User: The target is a sulfotransferase family protein from Pseudoalteromonas: MTKHKFLVTGLPRTGTTSLCIAALGAGYKTAHTAYTRQALDCAEFIADTPVFADYEKLYALYPEVKIVHLTRDFEQWLPSIKRLMTAMKENLLSQKGGFNDTIKRCYLETFPDFDKHFEDDGYWRDCYCKHHDRVLSFAKMNHIPIIMVNLTATDAEQTLAEFIGVTQEKVTIPHVNIGGKVTAWKWFSHPNKVESTRNGKADKDTALFSMQVRSST

The starting nanobody, numbered sequentially, is: EVQLVESGGGLVQPGGSLRLSCAASGFSVYTATVAWFRQAPGKEREGVSGIVPKQRLTYYADSVKGRFTISSDNAKNTVYLQMNSLRPEDTAVYYCARLKPKSLSLEDLSEVEYWGKGTLVTVSS

Predicted complex (target, then binder):
């Protein structure tokens, strides 16, 4: 029987790299970021960009998907997302920044005017809760199978294993964000790893959602 | 008793190759995370590469990716580091290490449970 396709929702800094490594170990073709239709088609787990912004469009392309929705305690998420957005600010906001159009769109849609609201904790909470509530409502409205996973929970490995249909010993959620340091997905090699083809501005498939954007407006 | 014994260090010219071995005892390499670290004179110890043989997972620091290959022979309970296209900046003492359960970190030395004694690699003309 063919394996299912899973969208890993949840905002950046909720453990997408750890989840994706667990998916690799469980035997799934996995993309952490995907910038081409070929990567989206090949991967059985897709996480991070563009999923956190485009899960509705991805459902339209792959109506068989199930959702693994990552959560994280807000008080731990807040400093982590602020560090990320600080590091990414020039690349996101500058015309000469090194990010491709897909990354820029996904982040700026999810965190609109983040520079102006950076020191407002309520702004970040609203961004977090808006994404969370919209994913859950979207899954409910469309009858999409979904679980919520906090990777620090003691039952996270069993919850994930039961949802994806493998035995628990096939799922190991590693520690990759210890001491605030983040081991980058690009460091990992696995036979099931699906490459995102990230190369900054040069790595994009601008046609990926162009029909949907024209249709939806 | 957990032991990690490195071998295969030596002197090599730039562009050359060397293969390091890490013979492990007291635990199974297959189910562990084993990694290589290195320390150049006057510098901090830094992560080079790691492997989790059971999960078929390998990973590399940016400075060595494409030049170094980590592998294991589970029957011999040994991890290898094949180092190709060596550069003078690769000169260091290379350490084999076993990481804490589920840790994959090459950047946080507190994640190492056991260190080997090290083997010296010198890349010089």
């Amino acid at each position: 029987m063919t394996k299912h396709k899973f969208l890993v929702t949840g905002l950046p800094r909720t453990g997408t790299t750890s989840l994706c490594i667990a998916a690799l170990g469980a035997g799934y073709k996995t993309a952490h970021t995907a910038y081409t239709r070929q990567a989206l088609d090949c991967a059985e787990f897709i996480a991070d960009t563009p999923v956190f912004a485009d899960y509705e469009k991805l459902y339209a392309l792959y109506p068989e998907v199930k959702i693994v929705h990552l959560t994280r305690d807000f008080e731990q998420w807040l400093p982590s997302i602020k560090r990320l957005m600080t590091a990414m600010k020039e690349n996101l906001l500058s015309q000469k920044g090194g990010f491709n159009d897909t990354i820029k769109r996904c982040y700026l849609e999810t965190f609109p005017d983040f520079d102006k609201h950076f020191e407002d904790d309520g702004y970040w909470r609203d961004c977090y809760c808006k994404h969370h509530d919209r994913v859950l409502s979207f899954a409910k409205m469309n009858h999409i199978p979904i679980i919520m996973v906090n990777l620090t929970a003691t039952d996270a490995e069993q919850t994930l294993a039961e949802f994806i249909g493998v035995t628990q010993e096939k799922v190991t959620i590693p520690h990759v964000n210890i001491g605030g340091k983040v081991t980058a997905w690009k460091w990992f090699s696995h036979p099931n790893k699906v490459e995102s083809t990230r190369n900054g501005k040069a790595d994009k498939d601008t046609a990926l959602f162009s029909m949907q954007v024209r249709s939806s407006t | 008793e957990v032991q990690l014994v490195e071998s295969g260090g030596g002197l090599v010219q730039p562009g050359g190759s060397l293969r390091l071995s890490c013979a492990a005892s007291g635990f199974s390499v297959y189910t562990a995370t084993v990694a290589w670290f290195r320390q150049a004179p006057g510098k901090e110890r830094e992560g080079v590469s790691g492997i989790v043989p059971k999960q078929r997972l390998t990973y590399y620091a940016d400075s060595v990716k494409g030049r170094f290959t980590i592998s294991s022979d589970n029957a011999k309970n040994t991890v290898y580091l094949q180092m190709n296209s060596l550069r003078p900046e690769d000169t260091a003492v290379y350490y084999c290490a076993r990481l804490k359960p589920k840790s994959l970190s090459l950047e946080d030395l507190s994640e190492v449970e056991y260190w080997g004694k090290g083997t010296l690699v010198t890349v010089s003309s």

The structures and binding effects discussed here are computed predictions, not measurements.

Explain briefly how mutating the binder's Leu57 to Thr changes binding.

Reply: It is predicted to erode binding. In CDR2, Leu57 rests against target Phe188 and His190, while Thr reaches only Phe188. The shorter, more polar side chain probably covers these rings less well.

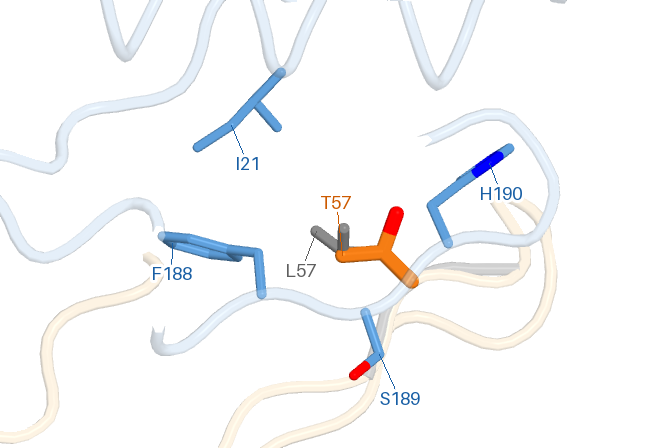
Leu57 (gray) to Thr (orange), with target Ile21, Phe188 and His190 in blue. Throughout, dashed lines are the polar contacts of just the one model drawn; the text counts only contacts that most of the models share.

User: Would the Gln55 to Glu design bind less well than the starting baseline?

Reply: No, it is expected to bind better, and becomes the baseline. Either CDR2 residue hydrogen-bonds to target Thr172 and, through its backbone, His190. Binder Leu57 gains contact with target Ile21, while some packing on target Trp187 and His175 disappears. These shifts don't clearly explain the gain.

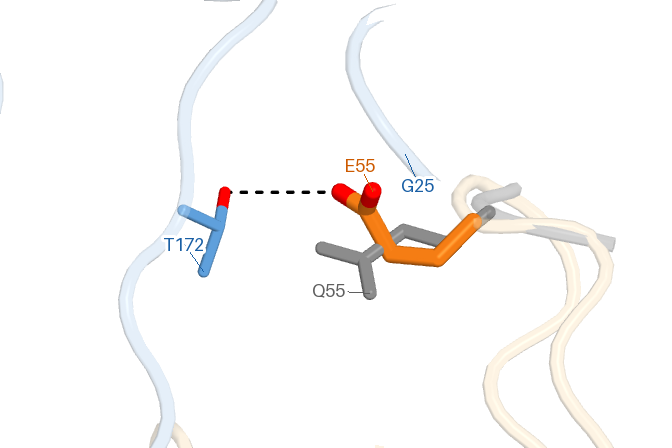
Gln55 to Glu, with target Gly25 and Thr172.

User: Will Leu57 to Phe, Lys102 to Pro and Leu104 to Phe let the binder engage more strongly?

Reply: No, far less strongly in the prediction, which yields no reliable pose. In the baseline, CDR3's Lys102 forms a salt bridge with target Glu157 and pairs backbones with His175, while both leucines touch target Ile21 and Phe188. Proline lacks the charge and backbone NH, and two rings may crowd the site, but no single cause is isolated.

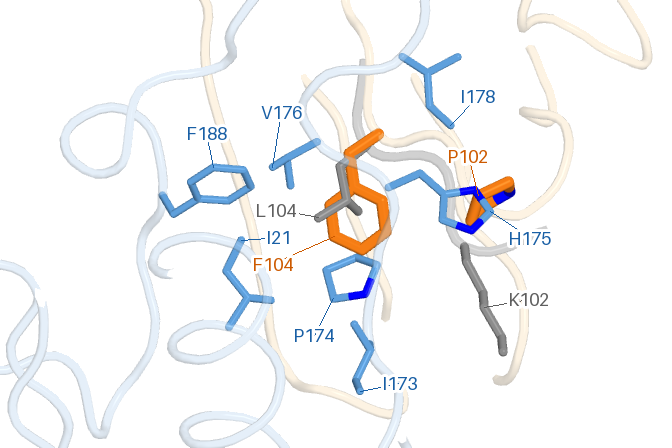
Leu104 to Phe and Lys102 to Pro, overlaid on the baseline pose with target Ile21, His175 and Phe188.

User: Should I expect Glu107 to Asp to boost binding?

Reply: No, expect about the same, so Glu stays. This CDR3 position trades contact with target Lys181 for packing against Ile178 and a hydrogen bond to Gly179's backbone. Neighbouring binder residues add bonds to target Asn177, without evident benefit.

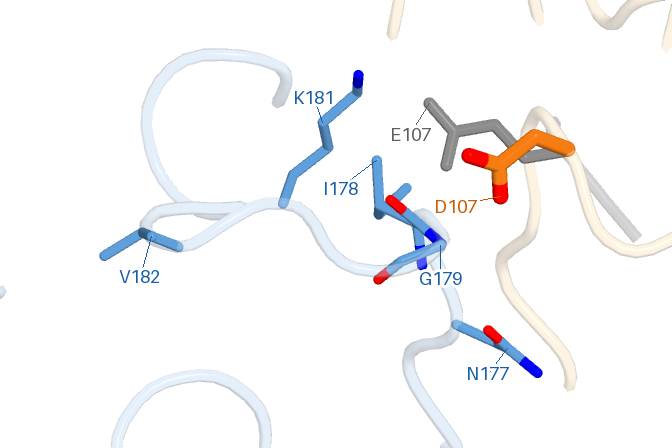
Glu107 to Asp, with target Ile178, Gly179 and Lys181.

User: How does Ser105 to Gly change binding?

Reply: It weakens predicted binding. Ser105 in CDR3 has no lasting target contact, and Gly only grazes target His175 and Thr183. The contacts don't explain the decline, though glycine may loosen the loop.

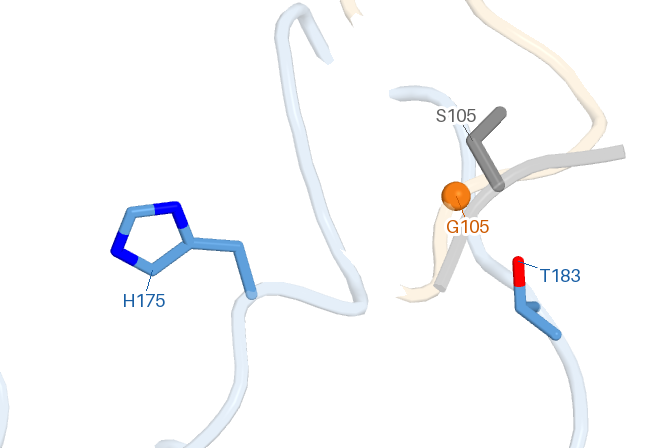
Ser105 to Gly, with target His175 and Thr183.

User: Would a design with Ser28 to Thr, Glu55 to Tyr and Glu107 to Asp bind less well than the baseline?

Reply: Yes, less well as modelled. Position 28 in CDR1 stays off the interface. Tyr55 keeps Glu's hydrogen bonds and adds packing against target Gly25 and Thr172, while Asp107 leaves target Lys181 and merely brushes Trp187. Asp107 alone is neutral, so bulky Tyr is a suspect, though unproven.

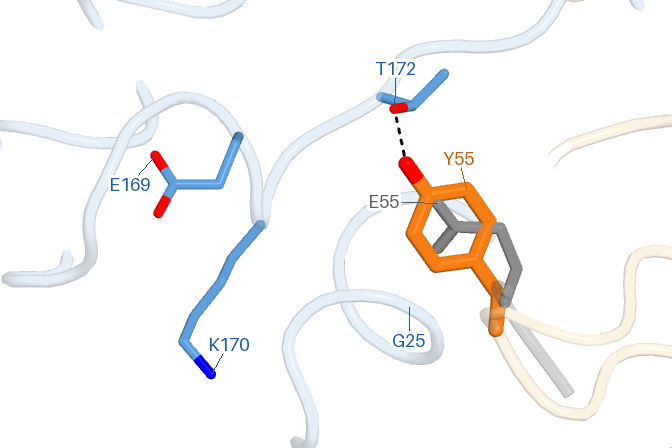
Glu55 to Tyr, with target Gly25 and Thr172.

User: Will Leu104 to Val let the binder engage more strongly?

Reply: No, the prediction is weaker binding. Val retains the backbone bond to target His175 and contacts with Pro174, Val176 and Phe188, but loses Ile21. One carbon shorter, it may underfill this hydrophobic patch here.

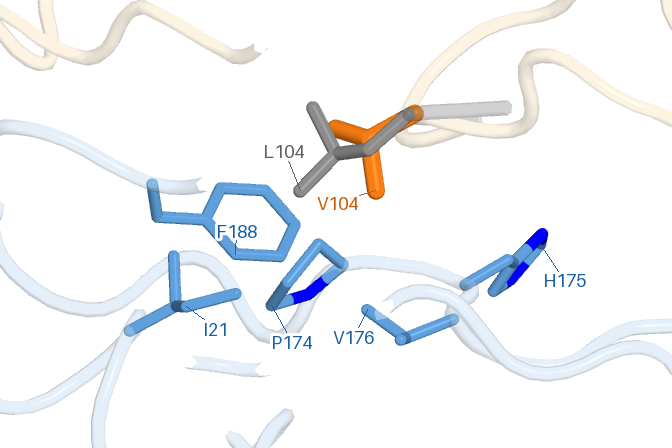
Leu104 to Val, with target Ile21, Pro174, Val176 and Phe188.

User: Should I expect a boost from Ser28 to Thr, Glu55 to Arg and Ser110 to Asn?

Reply: No, expect a decline. Arg55 lies against target Gly25 and Thr172 but loses the hydrogen bond to Thr172. Binder positions 28 and 110 make no stable contact before or after. The lost bond or reversed charge may matter, but Arg isn't tested alone.

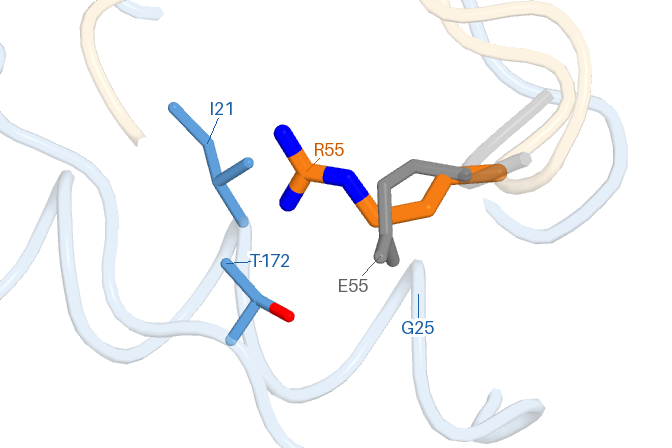
Glu55 to Arg, with target Ile21, Gly25 and Thr172.

User: Explain briefly how Thr33 to Ser, Glu55 to Tyr and Glu107 to Ser change binding.

Reply: Together they erode predicted binding. Position 33 in CDR1 remains out of contact, and Tyr55 again meets target Gly25 and Thr172. Ser107 swaps target Lys181 for hydrogen bonds to Asn177, while binder Leu57 loses target His190. Both Tyr55 designs fall behind, though neither isolates it.

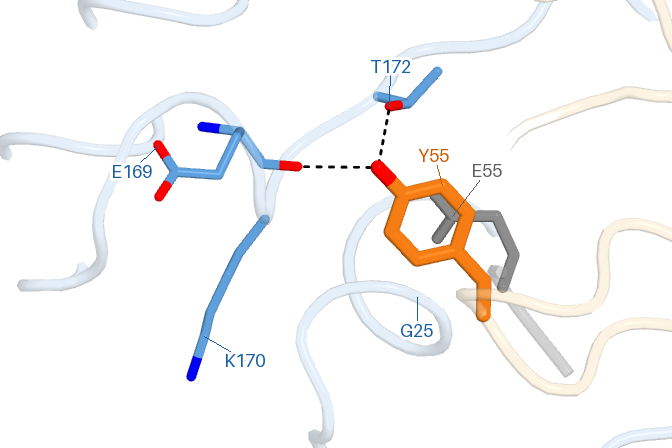
Glu55 to Tyr, with target Gly25, Glu169, Lys170 and Thr172.

User: Would the Leu57 to Ile design bind less well than the baseline?

Reply: Yes, it is predicted to bind less well. Ile holds target Phe188 but loses Ile21 and His190. Like Thr, it branches next to the backbone, suggesting that leucine's shape matters beyond its hydrophobicity.

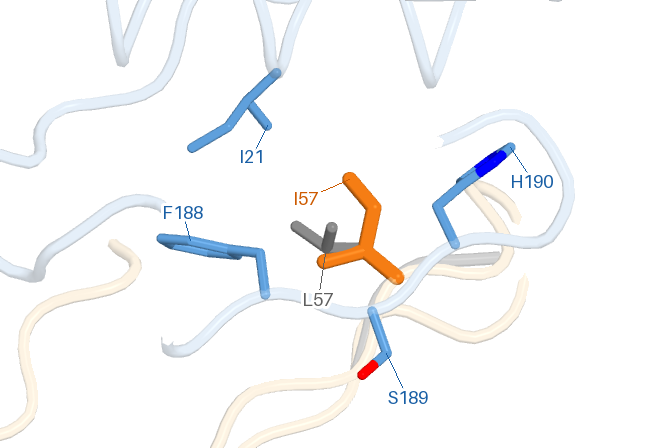
Leu57 to Ile, with target Ile21, Phe188 and His190.

User: Will Glu55 to Ile, Leu104 to Val and Ser105 to Gly let the binder engage more strongly?

Reply: Yes, more strongly as modelled, and all three enter the baseline. Ile55 exchanges the bond to target Thr172 for packing against Gly25. Val104 again loses target Ile21 but now bonds through its backbone to Asn177, which Gly105 skims. Binder Ser103 and Asp108 also gain contact with Asn177, and Glu107 with target Ile178, while Leu57 loses target His190.

Val104 and Gly105 each hurt alone, so either Ile55 outweighs them or the combination lets CDR3 settle differently.

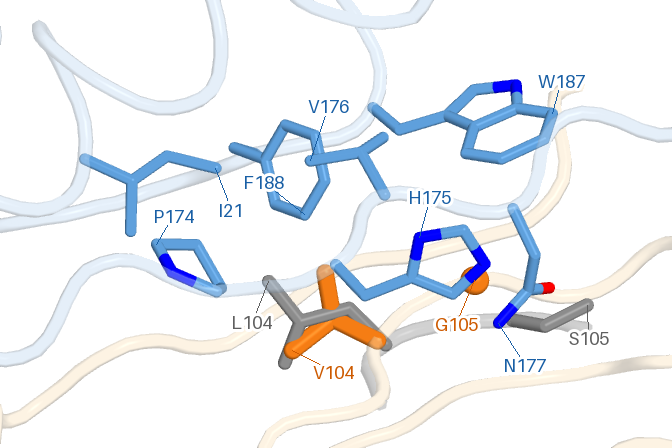
Leu104 to Val and Ser105 to Gly, with target His175, Val176, Asn177 and Phe188.

User: Should I expect Glu107 to Asp to boost binding on this baseline?

Reply: No, expect little change, and Glu stays. Asp keeps target Ile178 and Trp187, loses Gly179, and turns contact with Lys181 into a salt bridge. Either acid seems to suit this spot.

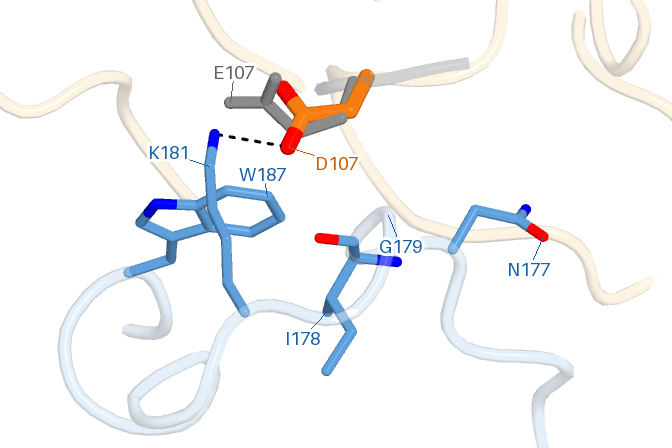
Glu107 to Asp, with target Ile178, Lys181 and Trp187.

User: How does Ile55 to Lys change binding?

Reply: It sharply erodes predicted binding. Lys preserves contact with target Gly25 and the backbone bond to His190, but binder Ser103, Val104 and Glu111 each lose an interaction with target Asn177. Local contacts don't explain so large a drop. Positive charge may be unwelcome here, consistent with the Arg design.

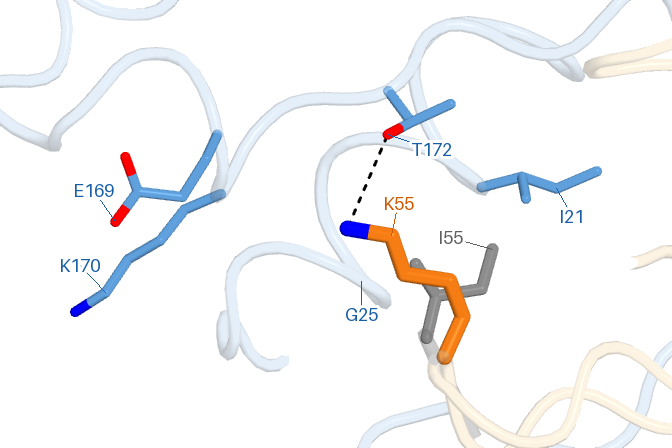
Ile55 to Lys, with target Gly25, Glu169, Lys170 and Thr172.

User: Would the Asp108 to Ala design bind less well than the baseline?

Reply: No, it is predicted to bind better, and becomes the baseline. Either CDR3 residue sits against target Asn177. With Ala, binder Glu107 gains a backbone bond to Asn177 while giving up packing on target Lys181 and Trp187. A small, uncharged side chain may let the backbones draw closer.

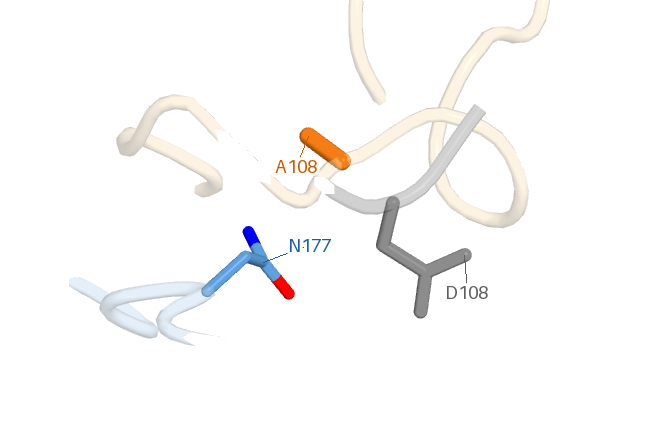
Asp108 to Ala, with target Asn177.

User: Will Leu57 to Thr, Ser103 to Gly and Val104 to Ala let the binder engage more strongly?

Reply: No, predicted binding is far weaker, and the binder cannot be placed reliably. Baseline Ser103 only brushes the target, but Leu57 and Val104 together cover target Ile21, Pro174, Val176 and Phe188. Shrinking both plausibly hollows out that hydrophobic core, though the three effects aren't separated.

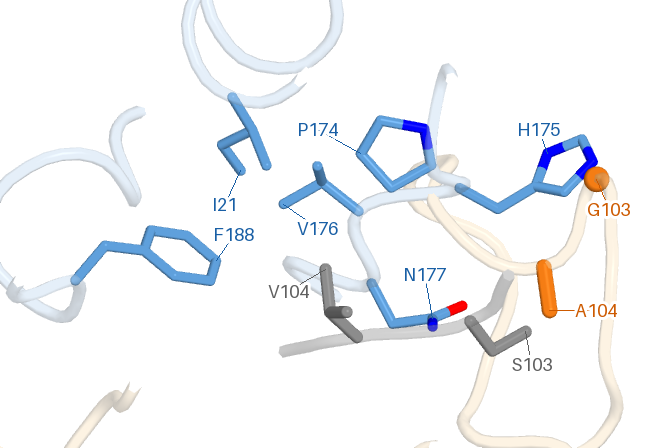
Val104 to Ala and Ser103 to Gly, overlaid on the baseline pose with target Pro174, Val176 and Phe188.

User: Which design is best overall?

Reply: The one carrying Gln55 to Ile, Leu104 to Val, Ser105 to Gly and Asp108 to Ala. It has a confidently modelled interface and is predicted to bind far better than the start: EVQLVESGGGLVQPGGSLRLSCAASGFSVYTATVAWFRQAPGKEREGVSGIVPKIRLTYYADSVKGRFTISSDNAKNTVYLQMNSLRPEDTAVYYCARLKPKSVGLEALSEVEYWGKGTLVTVSS

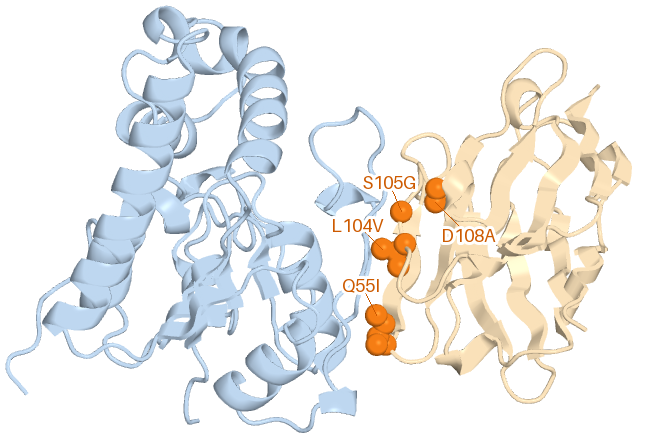
The final complex, with the target pale blue, the binder pale orange and mutated side chains as orange spheres.

User: What does this target want from a binder?

Reply: The predictions favor aliphatic side chains around target Phe188: Leu at binder position 57, and Val at 104 when accompanied by Ile55 and Gly105. They also favor small, neutral Ala108, with CDR3's backbone pairing along target His175 and Asn177. Either acid serves at 107.

The best design retains salt bridges from binder Lys102 to target Glu157 and binder Asp62 to target Lys186, plus backbone bonds from binder Thr58 and Tyr60 to target Ser189 and Trp187, though none is tested separately.

The predictions disfavor Thr or Ile at 57, Lys and possibly Arg or Tyr at 55, and Val104 or Gly105 alone. Combinations that enlarge both 57 and 104, or shrink both, fare especially poorly.